Q: How does an antibody grip a surface where lysines and arginines crowd beside hydrophobic side chains? That is the problem at this largely helical site on a YafQ family toxin, from a type II toxin-antitoxin system of Parasutterella.

The target is: MKVKISPSFKKDLKKARKSGRSIGHLEEVINQIQNGCLDPKWKDHPLVGHWVPHRELHLASDFLLVYRIEAGAIVLSRLGSHSELFNKVKR

The starting antibody Fv is: VH: QVQLVQSGAEVKKPGASVKVSCKGSGYTFTDDYIHWVRQAPGQRLEWIGEIDPDDGKAYYNQKFKGRVTLTVDISASTAYMELSSLRSEDTAVYYCARGTFDDNGILPLDVWGQGTLVTVSS VL: DVVMTQSPLSLPVTPGEPASISCRSSQSVKNNFGFTDLNWYLQKPGQSPQLLIYGVSNRFSGVPDRFSGSGSGTDFTLKISRVEAEDVGVYYCMQNLKKSSTFGQGTKVEIK

The predicted pose of the binder on its target:
């Protein structure tokens, strides 16, 4: 499967790079999605509402990957903490 | 079609400052990093620093800390590198380059400016 | 600091023959996302550097498939399967880790 990144994911990558937070599982998780062998430990699940057909998984404690599969490609959509991605009160 | 165009060659005396410009076109300037790299005659490429035009935050090679300042003018799609307290050892070609994330999270320097020769001599 | 060491530093070649350039890092060059941010550039005579290979083995757009990259850990290799006259120049490996980037010394490829 081909991997694509969205403009918002690129912004999220910039933020994560600047923070220096170790999230060295991204390569591992992408490879597992491509091979159809995603480990249950990542707690992968579908999102609801306007997020459909996106899925989310946990790269680390409170560090999420939001992605979707479309037309045989993995589209990486968002990367960050739950509050950064879903909290509307402060964002 | 993505281009980085730099300002022209400069001749400076020791102790002076130089400011090199780098104008980006053919892409959304705030999406990607601008890196600065220099090459003294016969020497390897040497990284100076990087700046994110979106927030103006810069990181510097410790070798140049205190002498180099990276800035951007978003409205002009232009990045600047200023190097102060010039020495003869600063004679080099100075490049800007675009750092863009690929689809794997690698950050290559995919587009380079033409280079700006800065000569420091008495 | 991550030190990047290339060998050989000078590589005279006959057109049509293969060439191989080694790059060794003093420590791991995996970034905080788990990818190996090891890239290769060619600087042709009188020109700016140009990207050839990124992330160890990915050819940049427009780069001929005679160029290939490989390696893992701290040992990396750039190969040219059949050298052409237009391939002359200085080849650099580069790491971009933790707000600090480092180039190798360069390998000058020239026609003998």
């Amino acid at each position: 499967m081909k991997v694509k990144i969205s403009p918002s994911f690129k912004k999220d990558l910039k933020k994560a790079r600047k923070s220096g937070r170790s999230i060295g599982h991204l390569e591992e998780v992408i490879n597992q999605i491509q091979n159809g062998c995603l480990d249950p430990k990542w707690k992968d699940h579908p999102l609801v509402g306007h997020w459909v057909p996106h899925r989310e998984l946990h790269l680390a404690s409170d560090f999420l990957l939001v992605y979707r599969i479309e037309a045989g490609a993995i589209v990486l959509s968002r990367l960050g903490s739950h509050s950064e991605l879903f909290n509307k009160v402060k964002r | 079609q993505v281009q980085l165009v730099q300002s022209g060659a400069e001749v400076k005396k020791p102790g002076a400052s130089v400011k090199v410009s780098c104008k980006g076109s053919g892409y959304t300037f705030t999406d990607d990093y601008i890196h600065w790299v220099r090459q003294a005659p016969g020497q390897r490429l040497e990284w100076i620093g990087e700046i994110d035009p979106d927030d103006g935050k810069a990181y510097y090679n410790q070798k140049f800390k205190g002498r180099v300042t990276l800035t951007v003018d978003i409205s002009a799609s232009t990045a600047y590198m200023e190097l102060s307290s010039l020495r003869s050892e600063d004679t080099a070609v100075y490049y800007c380059a675009r750092g863009t994330f690929d689809d794997n999270g690698i950050l290559p320097l995919d587009v380079w400016g033409q280079g700006t020769l800065v000569t420091v001599s008495s | 600091d991550v030190v990047m060491t290339q060998s050989p530093l000078s590589l005279p070649v006959t057109p049509g023959e293969p060439a191989s350039i080694s790059c060794r890092s003093s420590q791991s060059v995996k970034n905080n996302f788990g990818f190996t941010d090891l890239n290769w550039y060619l600087q042709k005579p009188g020109q700016s550097p140009q990207l050839l290979i990124y992330g160890v083995s990915n050819r940049f757009s427009g780069v001929p498939d005679r160029f290939s990259g490989s390696g893992s850990g701290t040992d990396f290799t750039l190969k040219i399967s059949r050298v052409e006259a237009e391939d002359v120049g200085v080849y650099y490996c580069m790491q971009n880790l933790k707000k600090s980037s480092t180039f190798g010394q360069g390998t000058k490829v020239e026609i003998k």

A: Every structure and binding effect here is computed, not measured. Numbering runs sequentially along each chain, with no antibody scheme. Binder residues are marked heavy or light, and unmarked ones are the target's. Each mutant is compared with its parent, the best design so far.

Q: What is the verdict on heavy D52Y?

A: Strongly detrimental, by prediction. Heavy D52, in CDR-H2, forms salt bridges with K14 and K18. Tyrosine removes the charge and adds a bulky ring, either of which could hurt, but the mutant cannot be placed reliably on the target.

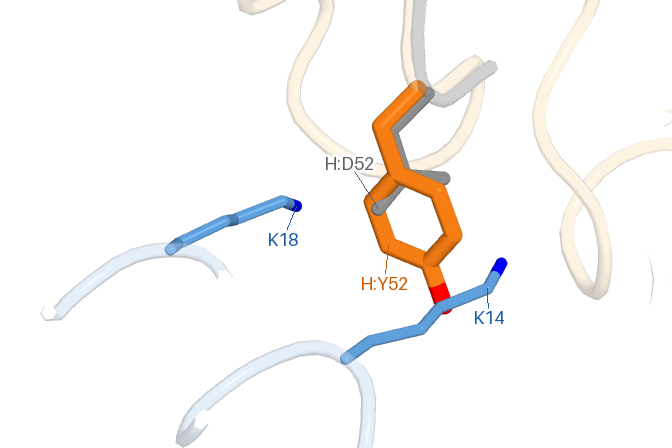
Heavy D52Y is laid onto the parent's pose, with the old side chain gray, the new one orange and target K14 and K18 blue. In every panel, a dashed line is a polar contact in that particular model; a bond that most other predictions lack is treated as absent in the text.

Q: Does heavy K57E/light K99R favour binding or disfavour it?

A: It is predicted to favour it, and this mutant becomes the parent. Both original lysines only graze K18. Heavy E57, in CDR-H2, now rests against K18, while light R99, in CDR-L3, lies against R17 and K18. An acid plausibly suits this positive patch, and the arginine's packing may offset its like charge near R17. Neither replacement can be credited separately.

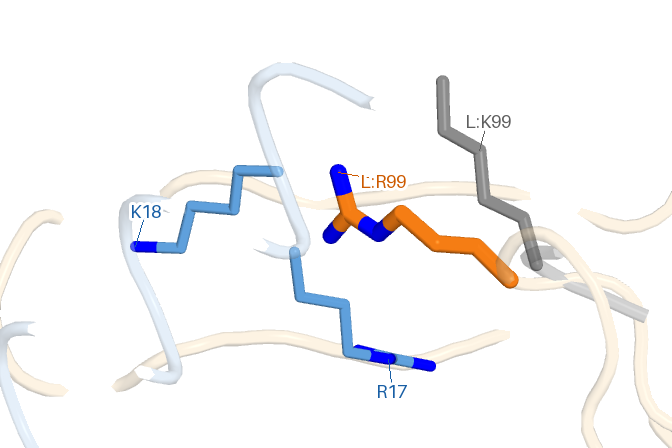
Light K99R is shown with target R17 and K18.

Q: Does the heavy D52L mutant hold on to the target more tightly?

A: Seemingly not; its predicted grip loosens sharply. Leucine is closer to aspartate in size than tyrosine is, yet again no dependable pose emerges. That suggests the salt bridges to K14 and K18 are what both mutants miss.

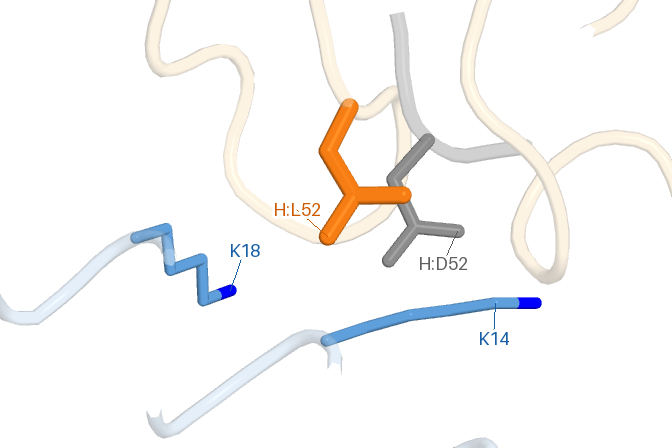
Heavy D52L is shown with target K14 and K18.

Q: What is the expected affinity change for light N32R?

A: A decrease. In the parent, this CDR-L1 asparagine hydrogen-bonds to the backbone of R21. Arginine bonds to the backbone of G20 instead and leans against that residue, while the main-chain bonds to I23 and G24 persist. The short amide apparently fits this target loop better.

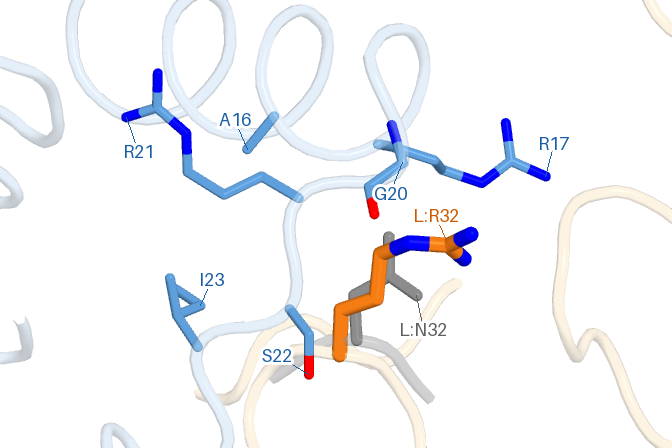
Light N32R is shown with target residues including G20, R21 and I23.

Q: How would you characterise the effect of light F33I on binding?

A: Unfavourable: modelled binding suffers. The CDR-L1 phenylalanine nestles among L13, A16, R17, I23 and L26. Isoleucine keeps L13, I23 and L26 but loses A16 and R17. The main-chain bond to E27 also goes, as does the one between light N32 and G24. The ring's shape seems to matter beyond simple hydrophobicity.

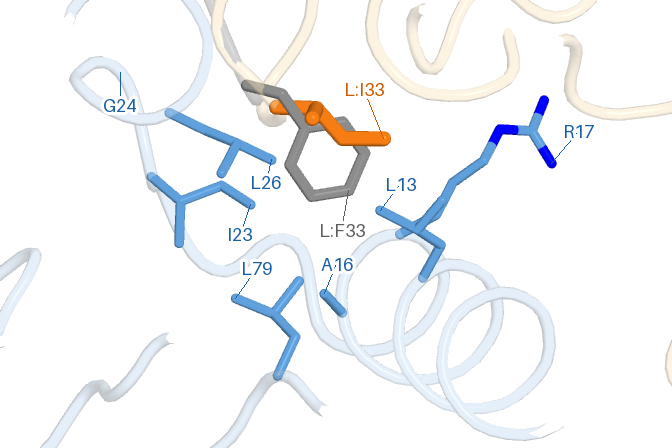
Light F33I is shown with target residues including L13, A16, R17, I23 and L26.

Q: And the verdict on heavy D32L/light F35P?

A: Severely detrimental in the prediction. Heavy D32, in CDR-H1, has a salt bridge with K10, and light F35, in CDR-L1, covers L26 and E27. Leucine cannot pair with a charge, and proline may distort the loop. With no trustworthy structure for the mutant, the blame cannot be divided.

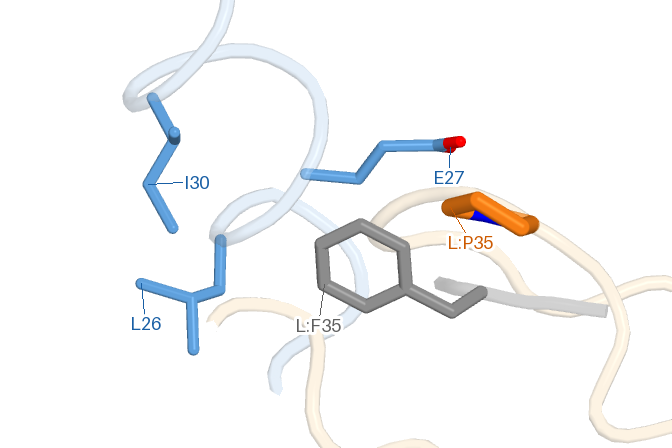
Light F35P is overlaid on the parent's pose beside target L26, E27 and I30.

Q: Is binding favoured or disfavoured by heavy D55R?

A: Predicted binding is greatly disfavoured. Heavy D55, in CDR-H2, forms a salt bridge with K18. Reversing its charge probably turns attraction into repulsion, although where the arginine ends up is uncertain.

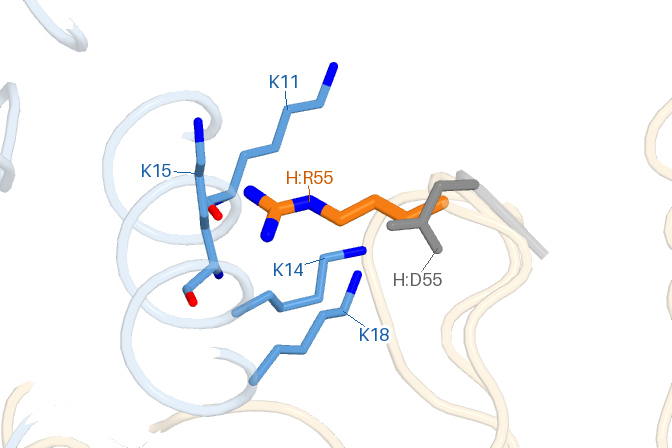
Heavy D55R is overlaid on the parent's pose beside target K11, K14, K15 and K18.

Q: Does heavy Y33H give a tighter hold?

A: Apparently not; the computed hold is far weaker. In the parent, this CDR-H1 tyrosine lies along K14, R17 and K18, hydrogen-bonding to R17 and the backbone of K14. The mutant's contacts are unresolved, but histidine is shorter and lacks the hydroxyl, so it probably cannot do both jobs.

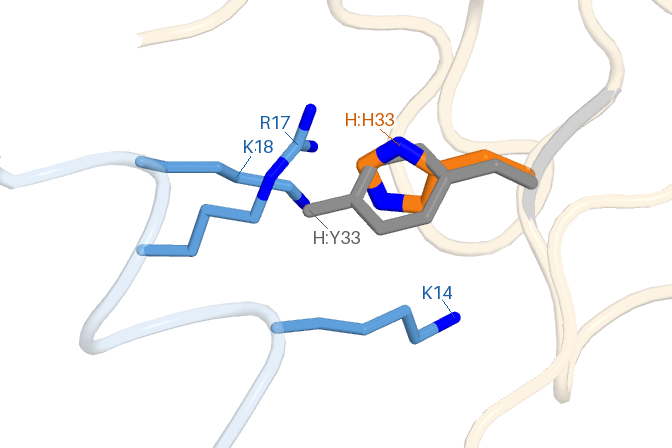
Heavy Y33H is overlaid on the parent's pose beside target K14, R17 and K18.

Q: What affinity change is expected for heavy Y33A/D55E?

A: A large decrease. Alanine strips away the ring and hydroxyl that engage the basic helix, while glutamate keeps the charge that pairs with K18 but lengthens its reach. No clear binding mode emerges. Given heavy Y33H, losing tyrosine is the likelier cause, though the glutamate is untested alone.

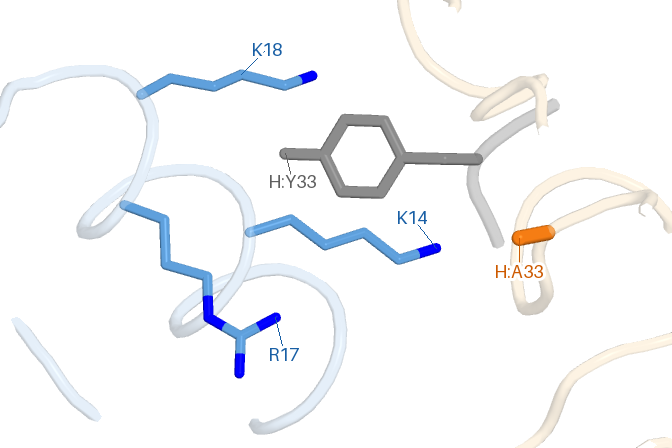
Heavy Y33A is shown with target K14, R17 and K18.

Q: Characterise the effect of heavy D102P on binding.

A: Favourable: predicted binding improves, and this mutant is the new parent. Aspartate and proline at this CDR-H3 position both merely brush I5, so the contacts do not explain the gain. Proline might steady the loop, but that is conjecture.

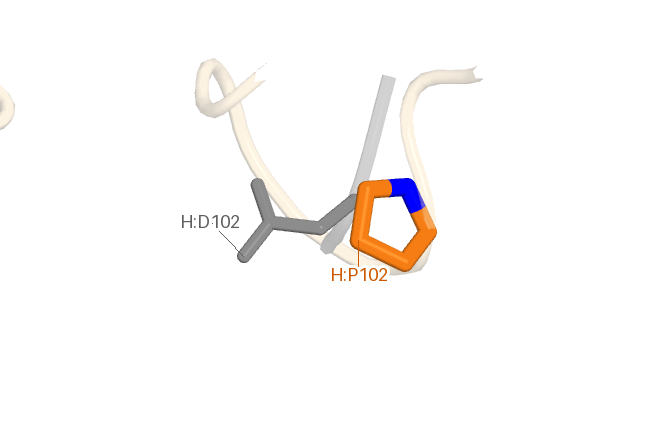
Heavy D102P is shown with no target residue close enough to draw.

Q: Verdict on light K30V?

A: Roughly neutral, as computed, so the parent keeps its lysine. Neither side chain at this CDR-L1 position makes lasting contact with the target, which fits the lack of effect.

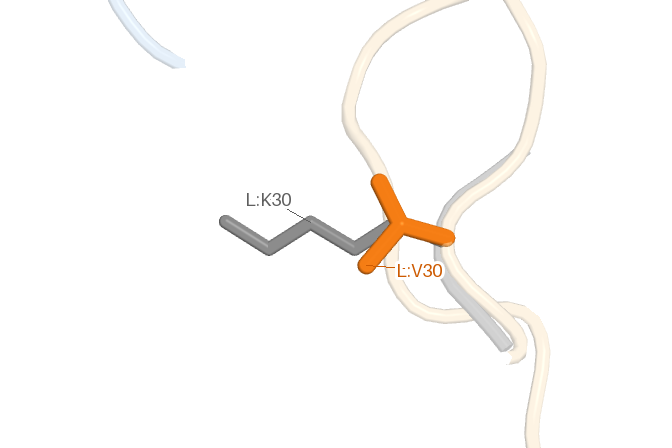
Light K30V is shown with no target residue within drawing range.

Q: Does heavy F101P favour binding or disfavour it?

A: It is predicted to disfavour it strongly. The CDR-H3 phenylalanine presses against L13 and K14. Proline keeps L13 and picks up I5 and K10, but loses K14. Its small ring is probably a poor substitute for an aromatic face, and consecutive prolines may constrain the loop awkwardly.

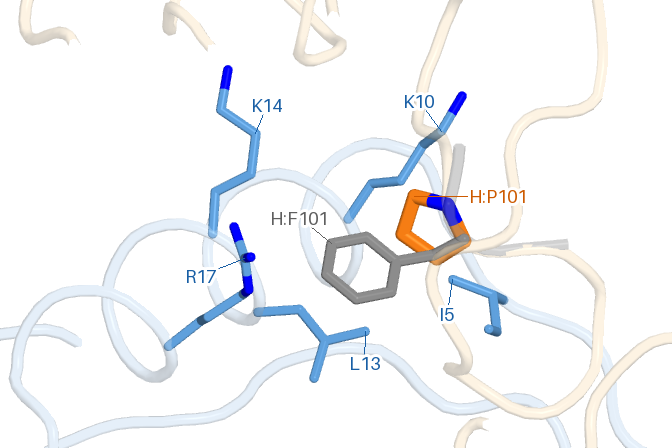
Heavy F101P is shown with target I5, K10, L13, K14 and R17.

Q: Does the light V29L/D37Y mutant grip the target more tightly?

A: Seemingly not; its modelled grip is much looser, with no settled pose. Neither original CDR-L1 residue touches the target consistently, so direct contacts offer no explanation. The larger side chains might disturb the loop that presents light N32, light F33 and light F35.

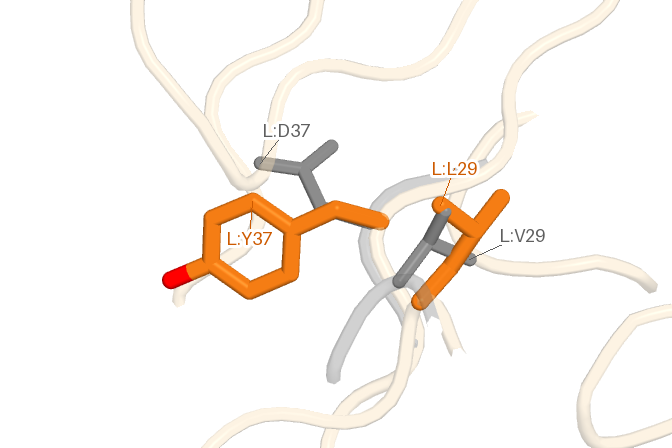
Light V29L/D37Y is overlaid on the parent's pose, with no target residue near enough to draw.

Q: How is affinity expected to change with heavy F101K/light N32D?

A: It is expected to fall steeply. Lysine puts a charge where the heavy-chain ring meets L13 and K14. Aspartate lacks the hydrogen-bond donor that light N32 offers the backbone of A16 and R21 in this parent. Either could be responsible, and the mutant's placement is too uncertain to say more.

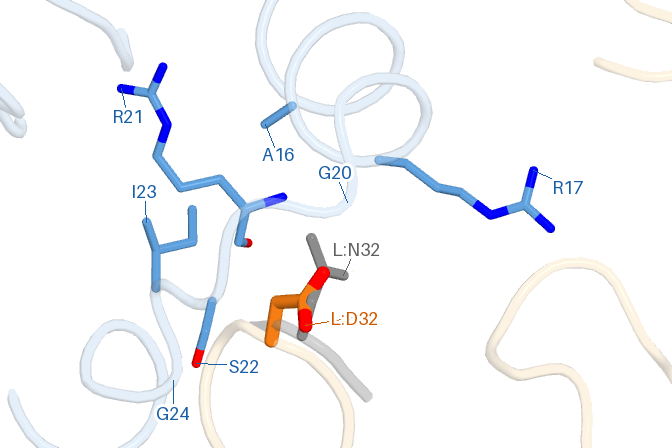
Light N32D is overlaid on the parent's pose near target residues including A16, R21, I23 and G24.

Q: How would you describe the effect of light N32L/F35V?

A: Very unfavourable: computed binding suffers badly. Light L32 keeps the main-chain bonds to I23 and G24, but trades the hydrogen bonds to A16 and R21 for packing against R17. Light V35 touches E27 but no longer L26, and light F33 loses its main-chain bonds to both. Together the replacements appear to partly unseat CDR-L1.

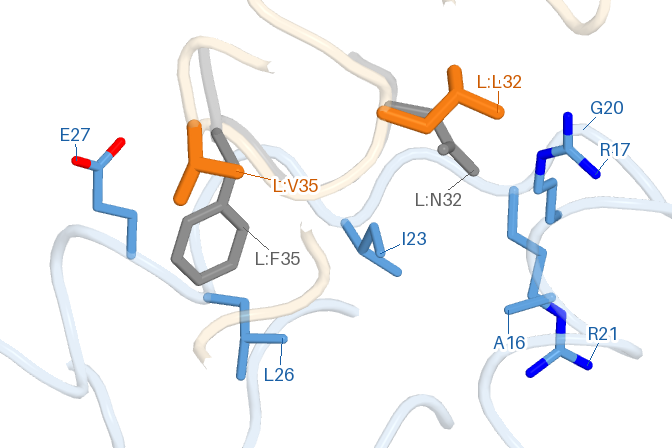
Light N32L/F35V is shown with target residues including A16, R17, R21, L26 and E27.

Q: What is the verdict on heavy D52N/light F35H?

A: Highly detrimental, by prediction, and the new contacts cannot be read reliably. Asparagine preserves the shape of heavy D52 without the charge that pairs with K14 and K18. Histidine offers L26 and E27 a smaller, more polar ring. The result fits a need for the acid, though the light-chain replacement may contribute.

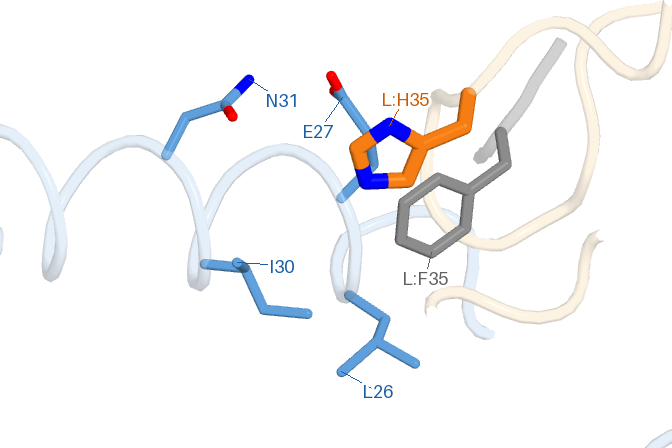
Light F35H is overlaid on the parent's pose beside target L26, E27, I30 and N31.

Q: Does heavy E57R/light F35L work for binding or against it?

A: Strongly against it, the prediction says, leaving no convincing pose. Heavy E57 only skims K18 in this parent, but arginine would restore positive charge near it. Leucine removes the aromatic face over L26 and E27. Repulsion, poorer packing or both could be at work.

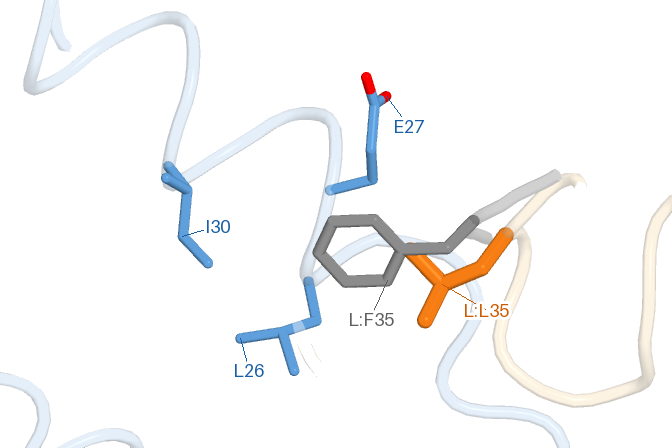
Light F35L is overlaid on the parent's pose beside target L26, E27 and I30.

Q: Does the heavy G105I/light F33R mutant hold on more tightly?

A: It seems not; the predicted hold weakens greatly, and the binding geometry is unclear. Heavy G105, in CDR-H3, scarcely reaches L13, and isoleucine may crowd or stiffen that loop. Arginine would bring charge among L13, I23 and L26, next to R17, where the light-chain ring sits. Their separate costs are unknown.

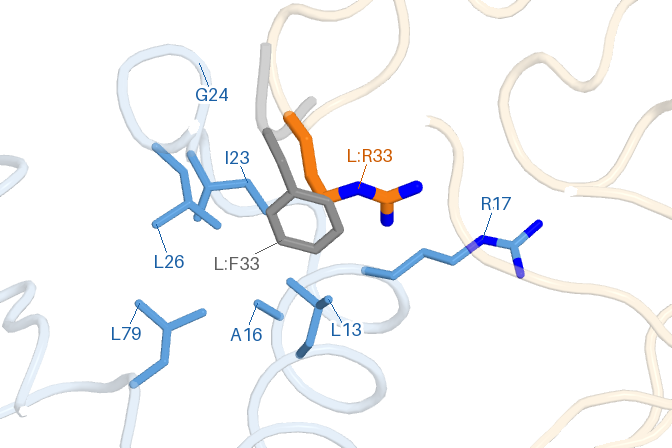
Light F33R is shown with target residues including L13, R17, I23 and L26.

Q: Which design comes out best overall?

A: The one carrying heavy K57E/heavy D102P/light K99R. It is predicted to bind far better than the start, with moderate confidence in its modelled interface.

Its sequence is: VH: QVQLVQSGAEVKKPGASVKVSCKGSGYTFTDDYIHWVRQAPGQRLEWIGEIDPDDGEAYYNQKFKGRVTLTVDISASTAYMELSSLRSEDTAVYYCARGTFPDNGILPLDVWGQGTLVTVSS VL: DVVMTQSPLSLPVTPGEPASISCRSSQSVKNNFGFTDLNWYLQKPGQSPQLLIYGVSNRFSGVPDRFSGSGSGTDFTLKISRVEAEDVGVYYCMQNLKRSSTFGQGTKVEIK

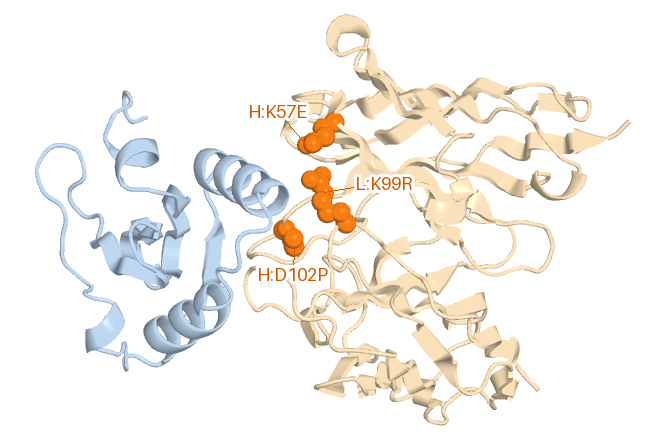
The whole final complex shows the target in pale blue and the binder in pale orange, with side chains that differ from the start as orange spheres.

Q: So what does this target want from a binder?

A: The predictions favour acids facing the basic helix: heavy D32 at K10, heavy E50 at R17, heavy D52 at K14 and K18, and heavy D55 at K18. Single replacements support the last two, whereas heavy D32 changes only in a pair and heavy E50 is untested.

They also favour aromatic rings: heavy Y33 against K14 and R17, heavy F101 against L13 and K14, and light F33 among L13, I23 and L26. Light F35 probably belongs with them, though it is never replaced alone. At the target's loop, they prefer the short amide of light N32, supported by main-chain pairing.

The predicted gains come at the edges, from heavy E57 together with light R99, and from heavy P102. What the predictions discourage is removing or reversing the salt-bridging charges, shrinking the rings, and perhaps adding bulk that disturbs CDR-L1.